# Mutating a minibinder against a DUF1617 family protein

The target was a DUF1617 family protein from Tybeckvirinae.

Target sequence: MKFELQNQFVAPSIEFLKRLPLAGYQSIARTRLIKMLADKNEEIAGLQADMIKEYASKDDNGELIVKNDQYQFTPENGEAFKNAYFELMMENGEIEKATYSHHKEDCQDFLLHADINVSGDEAMCYDALCEALDVDFDKR

Starting binder sequence: SLINEIYDEIDEFGKKVALMLEKSDLPKEYKYEIISYFAALKPFQPSLSQEISIGIIKNIFEDLIEDAKDDPEIKEAIKKKYKEILKKLKLLEQ

Here is the predicted structure of the unmutated complex.
């Protein structure tokens, strides 16, 4: 299964999917989708760690300076880090993994018939996830 | 700590902005751009010095106000919250 989801929605989609009251094969489909999203979230976390290593201030031994449990930045490098991370969140993340043949259709089905109320940021997350998985609301 | 309280306040405000955006007729891409500013703030909490956090928070609110110029209700809400946040940020700068 392959789909694109904006990186800012990856972690919230995991939390949203956990709220769905699903049983049987639909719960399995949700759990496997959560695993795909969790793997992407680890990739995003690795990219953030790489940005910290690039932009954060380092001591004479090349180790990251930490004061009061916080990385240190020059004002210029702090701005560069913010801009890089903002661009990462705006990017579409490509999520692709070998899975069973009906997995996308099963996800489309449980999303189409989601039996929970959503509003605000969760509603936007639901809309983004449905678009990413090509959910067809005309099939209701 | 006060900086952590400020981050929590901004996160709750982001949820309110998302509710306002949900009700609006604005393009989906615009709504996603606005809420991405709040998503971009979440990982900074434990990672950055207080001085850099203050600068980033100010820059994000200034960018939000500019990007929200086509929605007077959201823009006014952002300006009001920024004024409140600025007072707290000034206490940190002492």
């Amino acid at each position: 299964m392959k789909f694109e989801l904006q990186n800012q929605f990856v972690a919230p989609s995991i939390e949203f999917l956990k709220r769905l009251p699903l049983a049987g094969y639909q719960s399995i489909a949700r759990t496997r989708l959560i695993k795909m999203l969790a793997d992407k979230n680890e990739e995003i976390a690795g990219l953030q760690a790489d940005m910290i290593k690039e932009y954060a201030s380092k001591d004479d031994n090349g180790e990251l300076i930490v004061k009061n449990d916080q990385y240190q930045f020059t004002p210029e490098n702090g701005e560069a880090f913010k801009n890089a991370y903002f661009e990462l969140m705006m990017e579409n993340g490509e999520i692709e993994k070998a899975t069973y043949s009906h997995h996308k259709e099963d996800c489309q089905d449980f999303l189409l018939h989601a039996d929970i109320n959503v509003s605000g940021d969760e509603a936007m997350c639901y809309d983004a996830l449905c678009e990413a998985l090509d959910v067809d609301f005309d099939k209701r | 700590s006060l900086i952590n309280e400020i981050y929590d306040e901004i996160d709750e405000f982001g949820k309110k902005v998302a509710l306002m955006l949900e009700k609006s007729d604005l393009p989906k891409e615009y709504k996603y751009e606005i809420i991405s500013y709040f998503a971009a703030l979440k990982p900074f909490q434990p990672s950055l010095s207080q001085e850099i956090s203050i600068g980033i928070i100010k820059n994000i609110f200034e960018d939000l106000i500019e990007d929200a110029k086509d929605d007077p209700e959201i823009k006014e809400a952002i300006k009001k919250k920024y004024k409140e946040i600025l007072k707290k940020l000034k206490l940190l700068e002492q």

All structures and binding outcomes here were predicted from models of the complex, not measured.

## 1. Threonine in place of Ala18

Incorporating threonine in place of the binder's Ala18 was predicted to reduce affinity. Alanine, in helix 1, had rested against target Gly120 and Asp121, and the mutant could not be placed reliably. A branched side chain probably crowded this close approach.

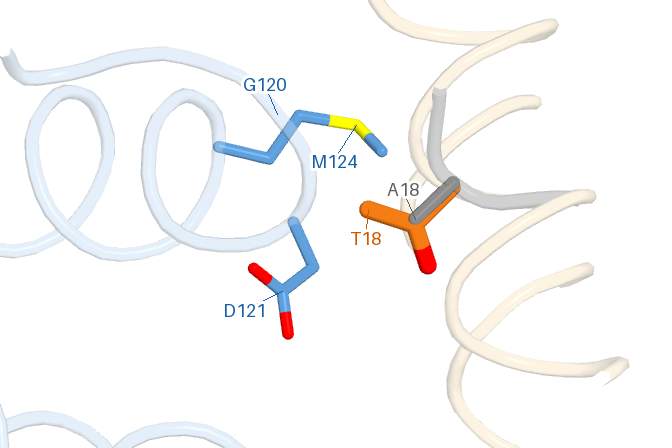
Threonine (orange) in place of Ala18 (gray), with target Gly120, Asp121 and Met124 (blue). These views use one predicted model apiece and draw its polar contacts as dashes; the text goes by what most predictions agree on, which may be fewer bonds.

## 2. Histidine in place of Tyr32

The computed binding outcome for histidine in place of Tyr32, compared with the parent sequence, was a loss. This helix 2 tyrosine had touched target Phe9 and Ala128 and hydrogen-bonded to the latter's backbone. The mutant had no dependable pose, perhaps because histidine lacked the reach.

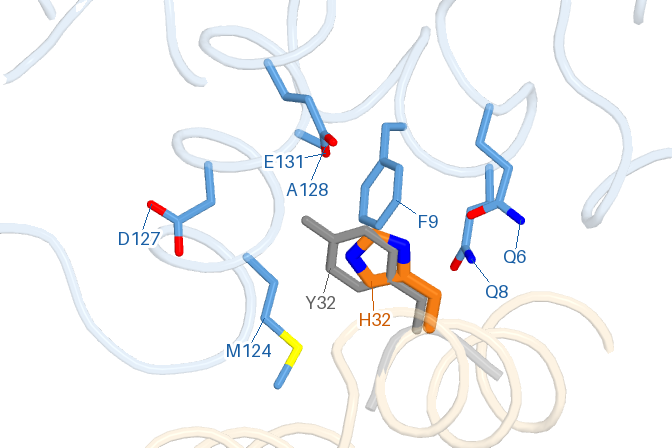
Histidine in place of Tyr32, with target Gln8, Phe9 and Ala128.

## 3. Leucine in place of Ser36

Benchmarked against the parent sequence, leucine in place of Ser36 ranked higher for predicted binding and was kept. From helix 2, serine had met only target Met90, whereas leucine also reached Gln8, Phe86 and Met89. Covering this largely hydrophobic patch apparently outweighed losses elsewhere, including a backbone hydrogen bond between binder Ser47 and target Tyr71.

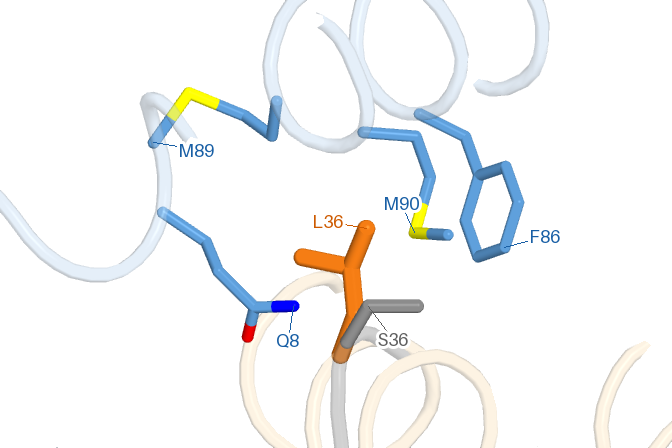
Leucine in place of Ser36, with target Gln8, Phe86, Met89 and Met90.

## 4. Arginine in place of Lys31

Introducing arginine in place of Lys31 lowered modeled affinity. The helix 2 lysine had lain against target Met124, which arginine only grazed. The charge was unchanged, so lysine's slimmer shape may have suited the methionine better.

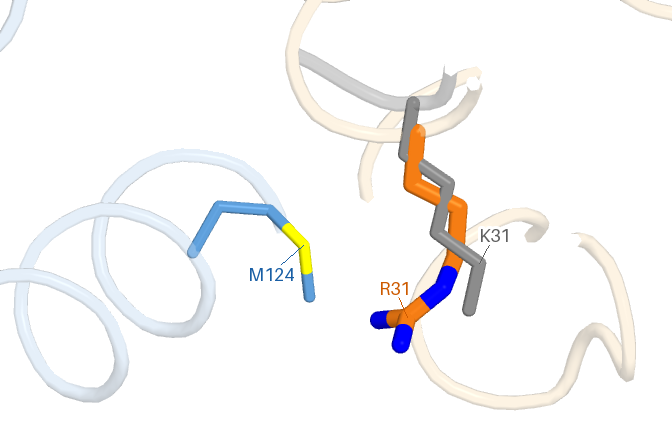
Arginine in place of Lys31, with target Met124.

## 5. Glutamine in place of Ile56

For glutamine in place of Ile56, the predicted outcome was a wash, and isoleucine stayed. Both residues leaned on target Lys82 from helix 3, and glutamine added a hydrogen bond to the backbone of target Gly78. That bond may only have repaid the cost of stripping water from the amide.

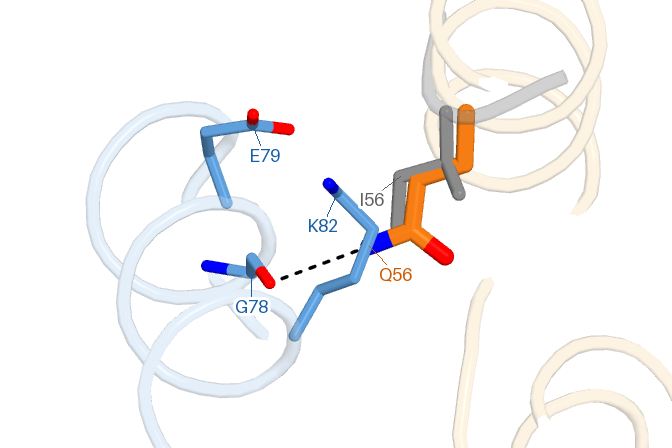
Glutamine in place of Ile56, with target Gly78, Glu79 and Lys82.

## 6. Glutamate in place of Pro46

The mutant with glutamate in place of Pro46 ranked about level with the parent sequence for computed binding and was set aside. Either loop residue merely brushed target Asp69 and Gln70. The backbone bond between binder Ser47 and target Tyr71 returned, without evident benefit.

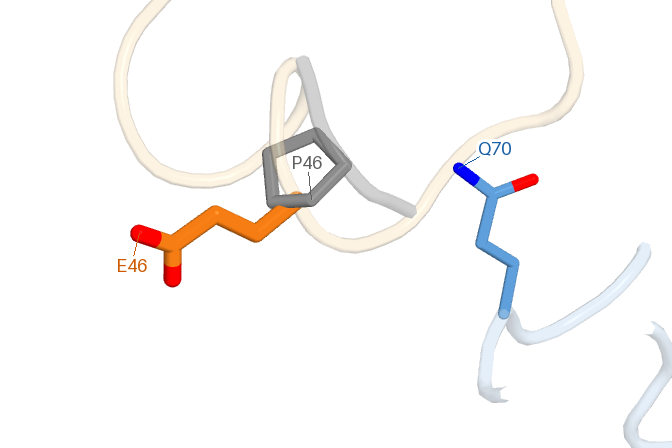
Glutamate in place of Pro46, with target Gln70.

## 7. Lysine in place of Leu21, phenylalanine in place of Tyr32

Combining lysine in place of Leu21 with phenylalanine in place of Tyr32 was predicted to cut affinity sharply. Leu21, in helix 1, had skimmed target Met124, while Tyr32 had packed against target Phe9. No trustworthy pose emerged. The added charge, the missing hydroxyl or both could have been responsible.

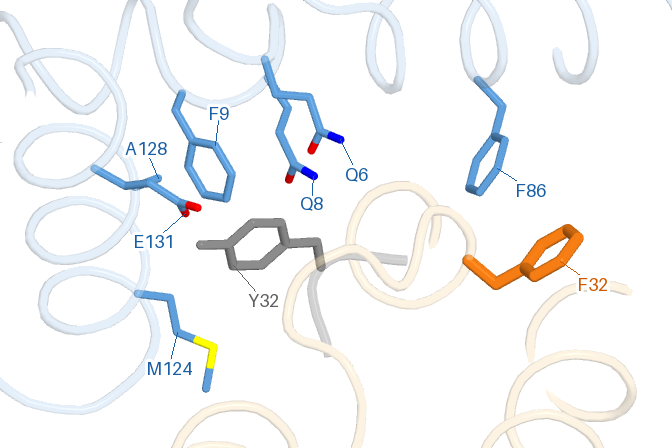
Phenylalanine in place of Tyr32, overlaid on the parent's pose, with target Gln8, Phe9 and Met124.

## 8. Alanine in place of Tyr32

Relative to the parent sequence, alanine in place of Tyr32 brought a large loss in modeled binding. The mutant's placement was uncertain. Tyrosine's backbone hydrogen bond to target Gln8 needed no particular side chain, but a methyl group probably could not replace the ring against target Phe9.

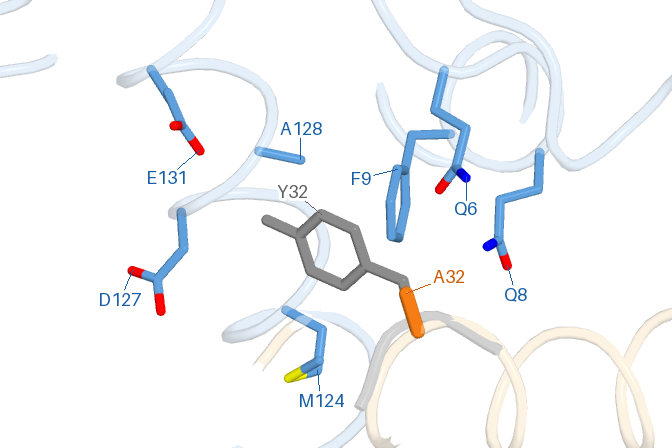
Alanine in place of Tyr32, with target Gln8, Phe9 and Ala128.

## 9. Glycine in place of Leu48

Glycine in place of Leu48 ranked roughly equal to the parent sequence for predicted binding and was not adopted. The loop leucine had contacted target Phe73, while glycine only glanced off target Gln72. Leucine's packing seemingly contributed little, or added flexibility offset its removal.

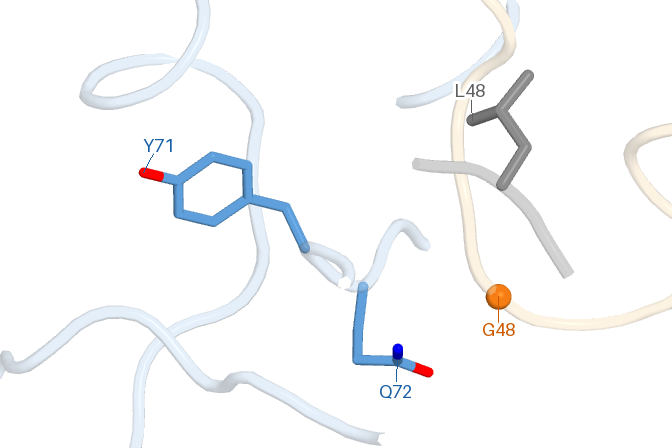
Glycine in place of Leu48, with the parent overlaid on the mutant's pose, beside target Tyr71 and Gln72.

## 10. Isoleucine in place of Ser47

Incorporating isoleucine in place of Ser47 greatly boosted computed affinity, and the mutation joined Leu36 in the parent sequence. Serine had hardly engaged target Gln70, Tyr71 and Phe73. Isoleucine packed against Tyr71 and restored the backbone hydrogen bond with it. That bond had returned in mutant 6 without a gain, so hydrophobic packing, or a loop stiffened by the branched side chain, likely mattered more.

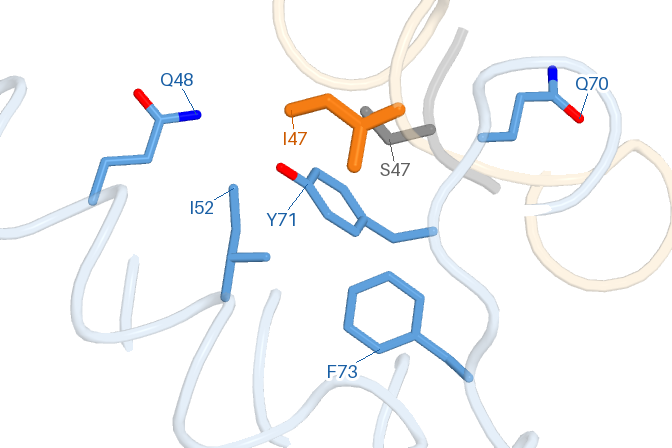
Isoleucine in place of Ser47, with target Gln70, Tyr71 and Phe73.

## 11. Glutamate in place of Phe44

The predicted result for glutamate in place of Phe44 was a heavy loss against the updated parent sequence. The helix 2 ring had nestled among target Phe81, Lys82, Tyr85 and Phe86, and the mutant found no convincing pose. Burying a carboxylate among aromatic rings was probably too costly, even beside a lysine.

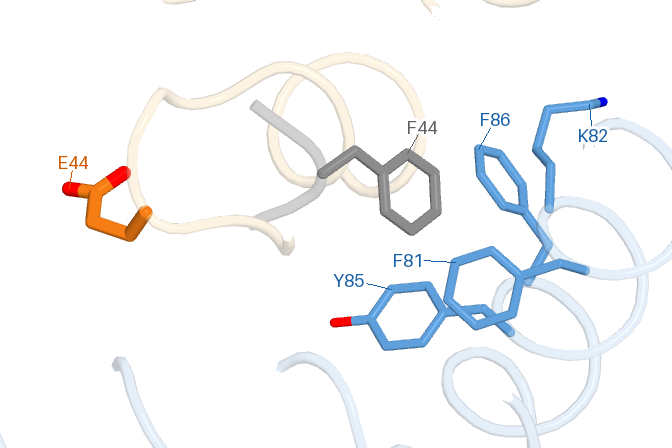
Glutamate in place of Phe44, overlaid on the parent's pose, with target Phe81, Lys82, Tyr85 and Phe86.

## 12. Phenylalanine in place of Ala40

Phenylalanine in place of Ala40 ranked far below the parent sequence for modeled binding. Alanine, in helix 2, had fitted against target Tyr85 and Phe86, whereas the ring met Lys82 and Tyr85. Binder Phe44 and Ile60 both lost contact with target Lys82, and Ile60 with target Phe86, suggesting that the bulk displaced its neighbors.

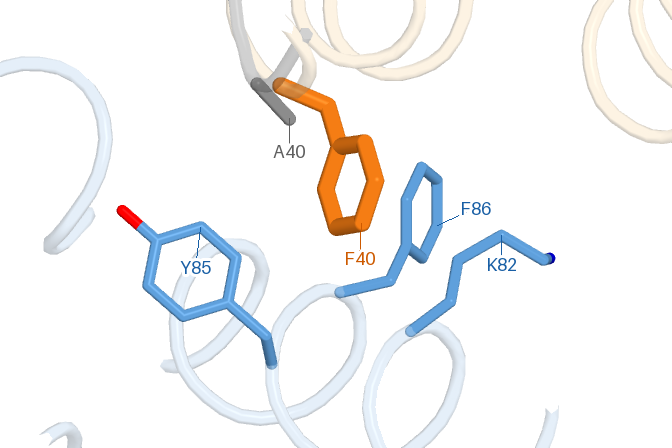
Phenylalanine in place of Ala40, with target Lys82, Tyr85 and Phe86.

## 13. Arginine in place of Tyr32

Introducing arginine in place of Tyr32 left predicted affinity essentially unaltered, so tyrosine remained. Arginine preserved the contacts with target Gln8 and Phe9, reached Ala128 and formed salt bridges with Asp127 and Glu131, though some contacts elsewhere lapsed. A long side chain with a polar tip appeared to satisfy this site.

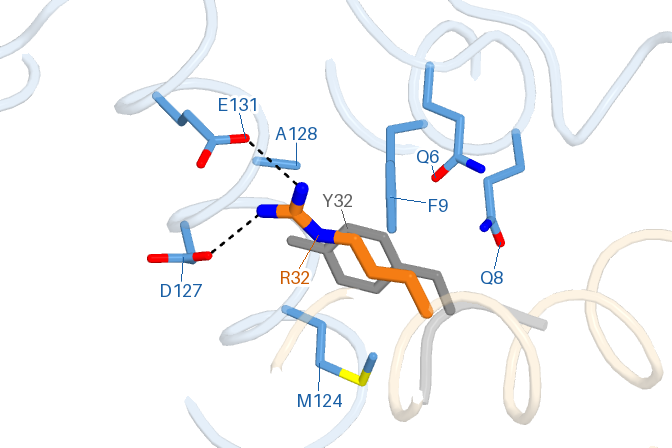
Arginine in place of Tyr32, with target Phe9, Asp127 and Glu131.

## 14. Serine in place of Asn59

The computed outcome for serine in place of Asn59 was a gain in binding, and the mutation was carried forward. Asparagine, in helix 3, had hydrogen-bonded to target Glu79, while serine bonded to both Glu79 and Lys82. Its compact hydroxyl, able to donate and accept, may have fitted this charged pair better.

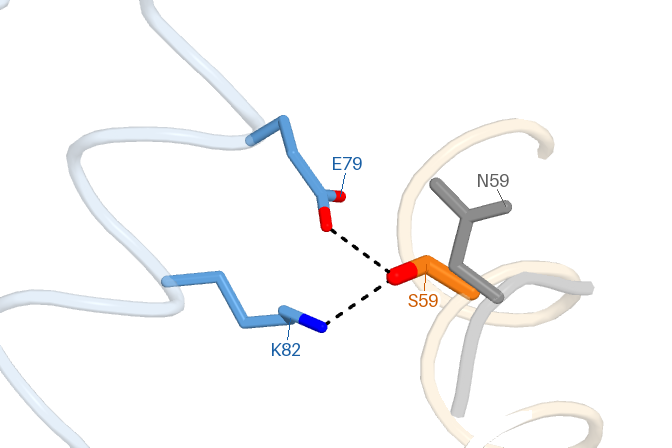
Serine in place of Asn59, with target Glu79 and Lys82.

## 15. Lysine in place of Glu22

Against the parent sequence, lysine in place of Glu22 ranked lower for predicted binding. The helix 1 glutamate had sat against target Ser119 and Gly120, hydrogen-bonding to the glycine's backbone. Lysine gave up these contacts and scarcely reached target Met124, plausibly because its charged amine could not accept a hydrogen bond.

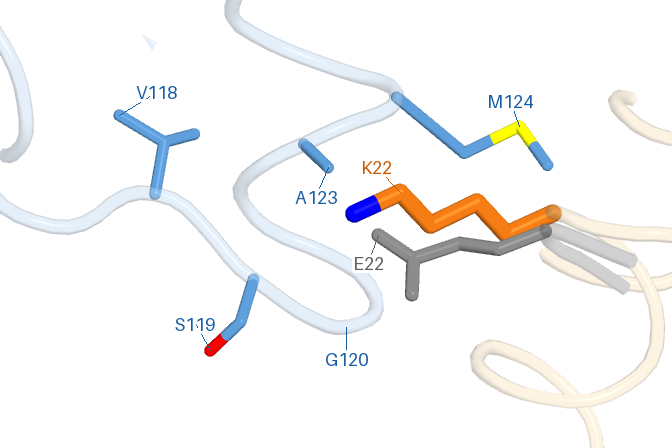
Lysine in place of Glu22, with target Ser119, Gly120 and Met124.

## 16. Aspartate in place of Pro43, isoleucine in place of Gly55

Incorporating aspartate in place of Pro43 and isoleucine in place of Gly55 raised modeled affinity, and both were kept. In helix 2, proline had only brushed target Gln48 and Tyr85, whereas aspartate packed against Tyr85 and hydrogen-bonded to it. In helix 3, glycine had lacked a steady partner, while isoleucine met target Pro75. Either mutation, or both, could have supplied the gain.

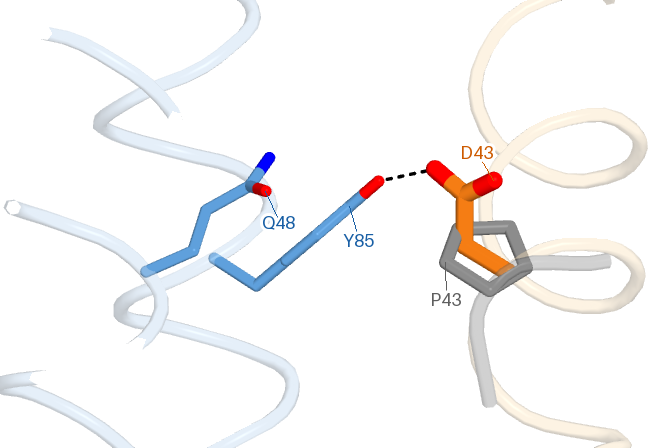
Aspartate in place of Pro43, with target Gln48 and Tyr85.

## What the target wanted from a binder

Mutant 16 was the best overall, ranking far above the start for predicted binding. It carried Leu36, Asp43, Ile47, Ile55 and Ser59, and its interface was modeled with confidence.

Final binder sequence: SLINEIYDEIDEFGKKVALMLEKSDLPKEYKYEIILYFAALKDFQPILSQEISIIIIKSIFEDLIEDAKDDPEIKEAIKKKYKEILKKLKLLEQ

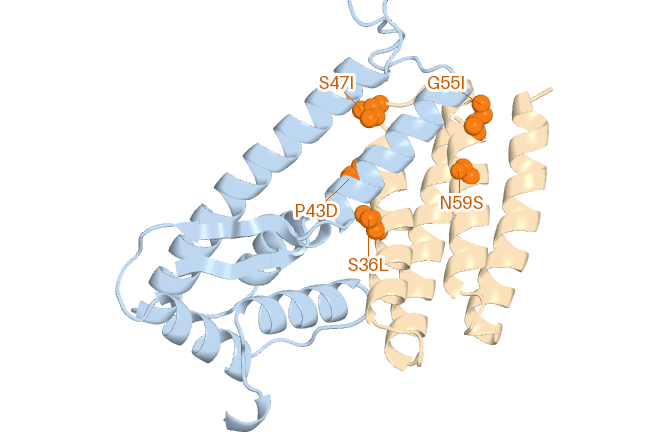
The final complex, with the target pale blue, the binder pale orange and the mutated side chains as orange spheres.

The predictions favored hydrophobic binder side chains at position 36, against target Phe86, Met89 and Met90; at 44, against target Phe81 and Tyr85; and at 47, against target Tyr71. Around these, they favored a hydrogen-bond acceptor at 22, a long, polar-tipped residue at 32 and a small hydroxyl-bearing one at 59. Binder Asp43 and Ile55 were supported only as a pair, while positions 46, 48 and 56 tolerated the mutations tried.

The models argued against enlarging the binder's Ala18 or Ala40, shortening Tyr32, putting an acid at 44, reversing the charge at 22 or exchanging Lys31 for arginine.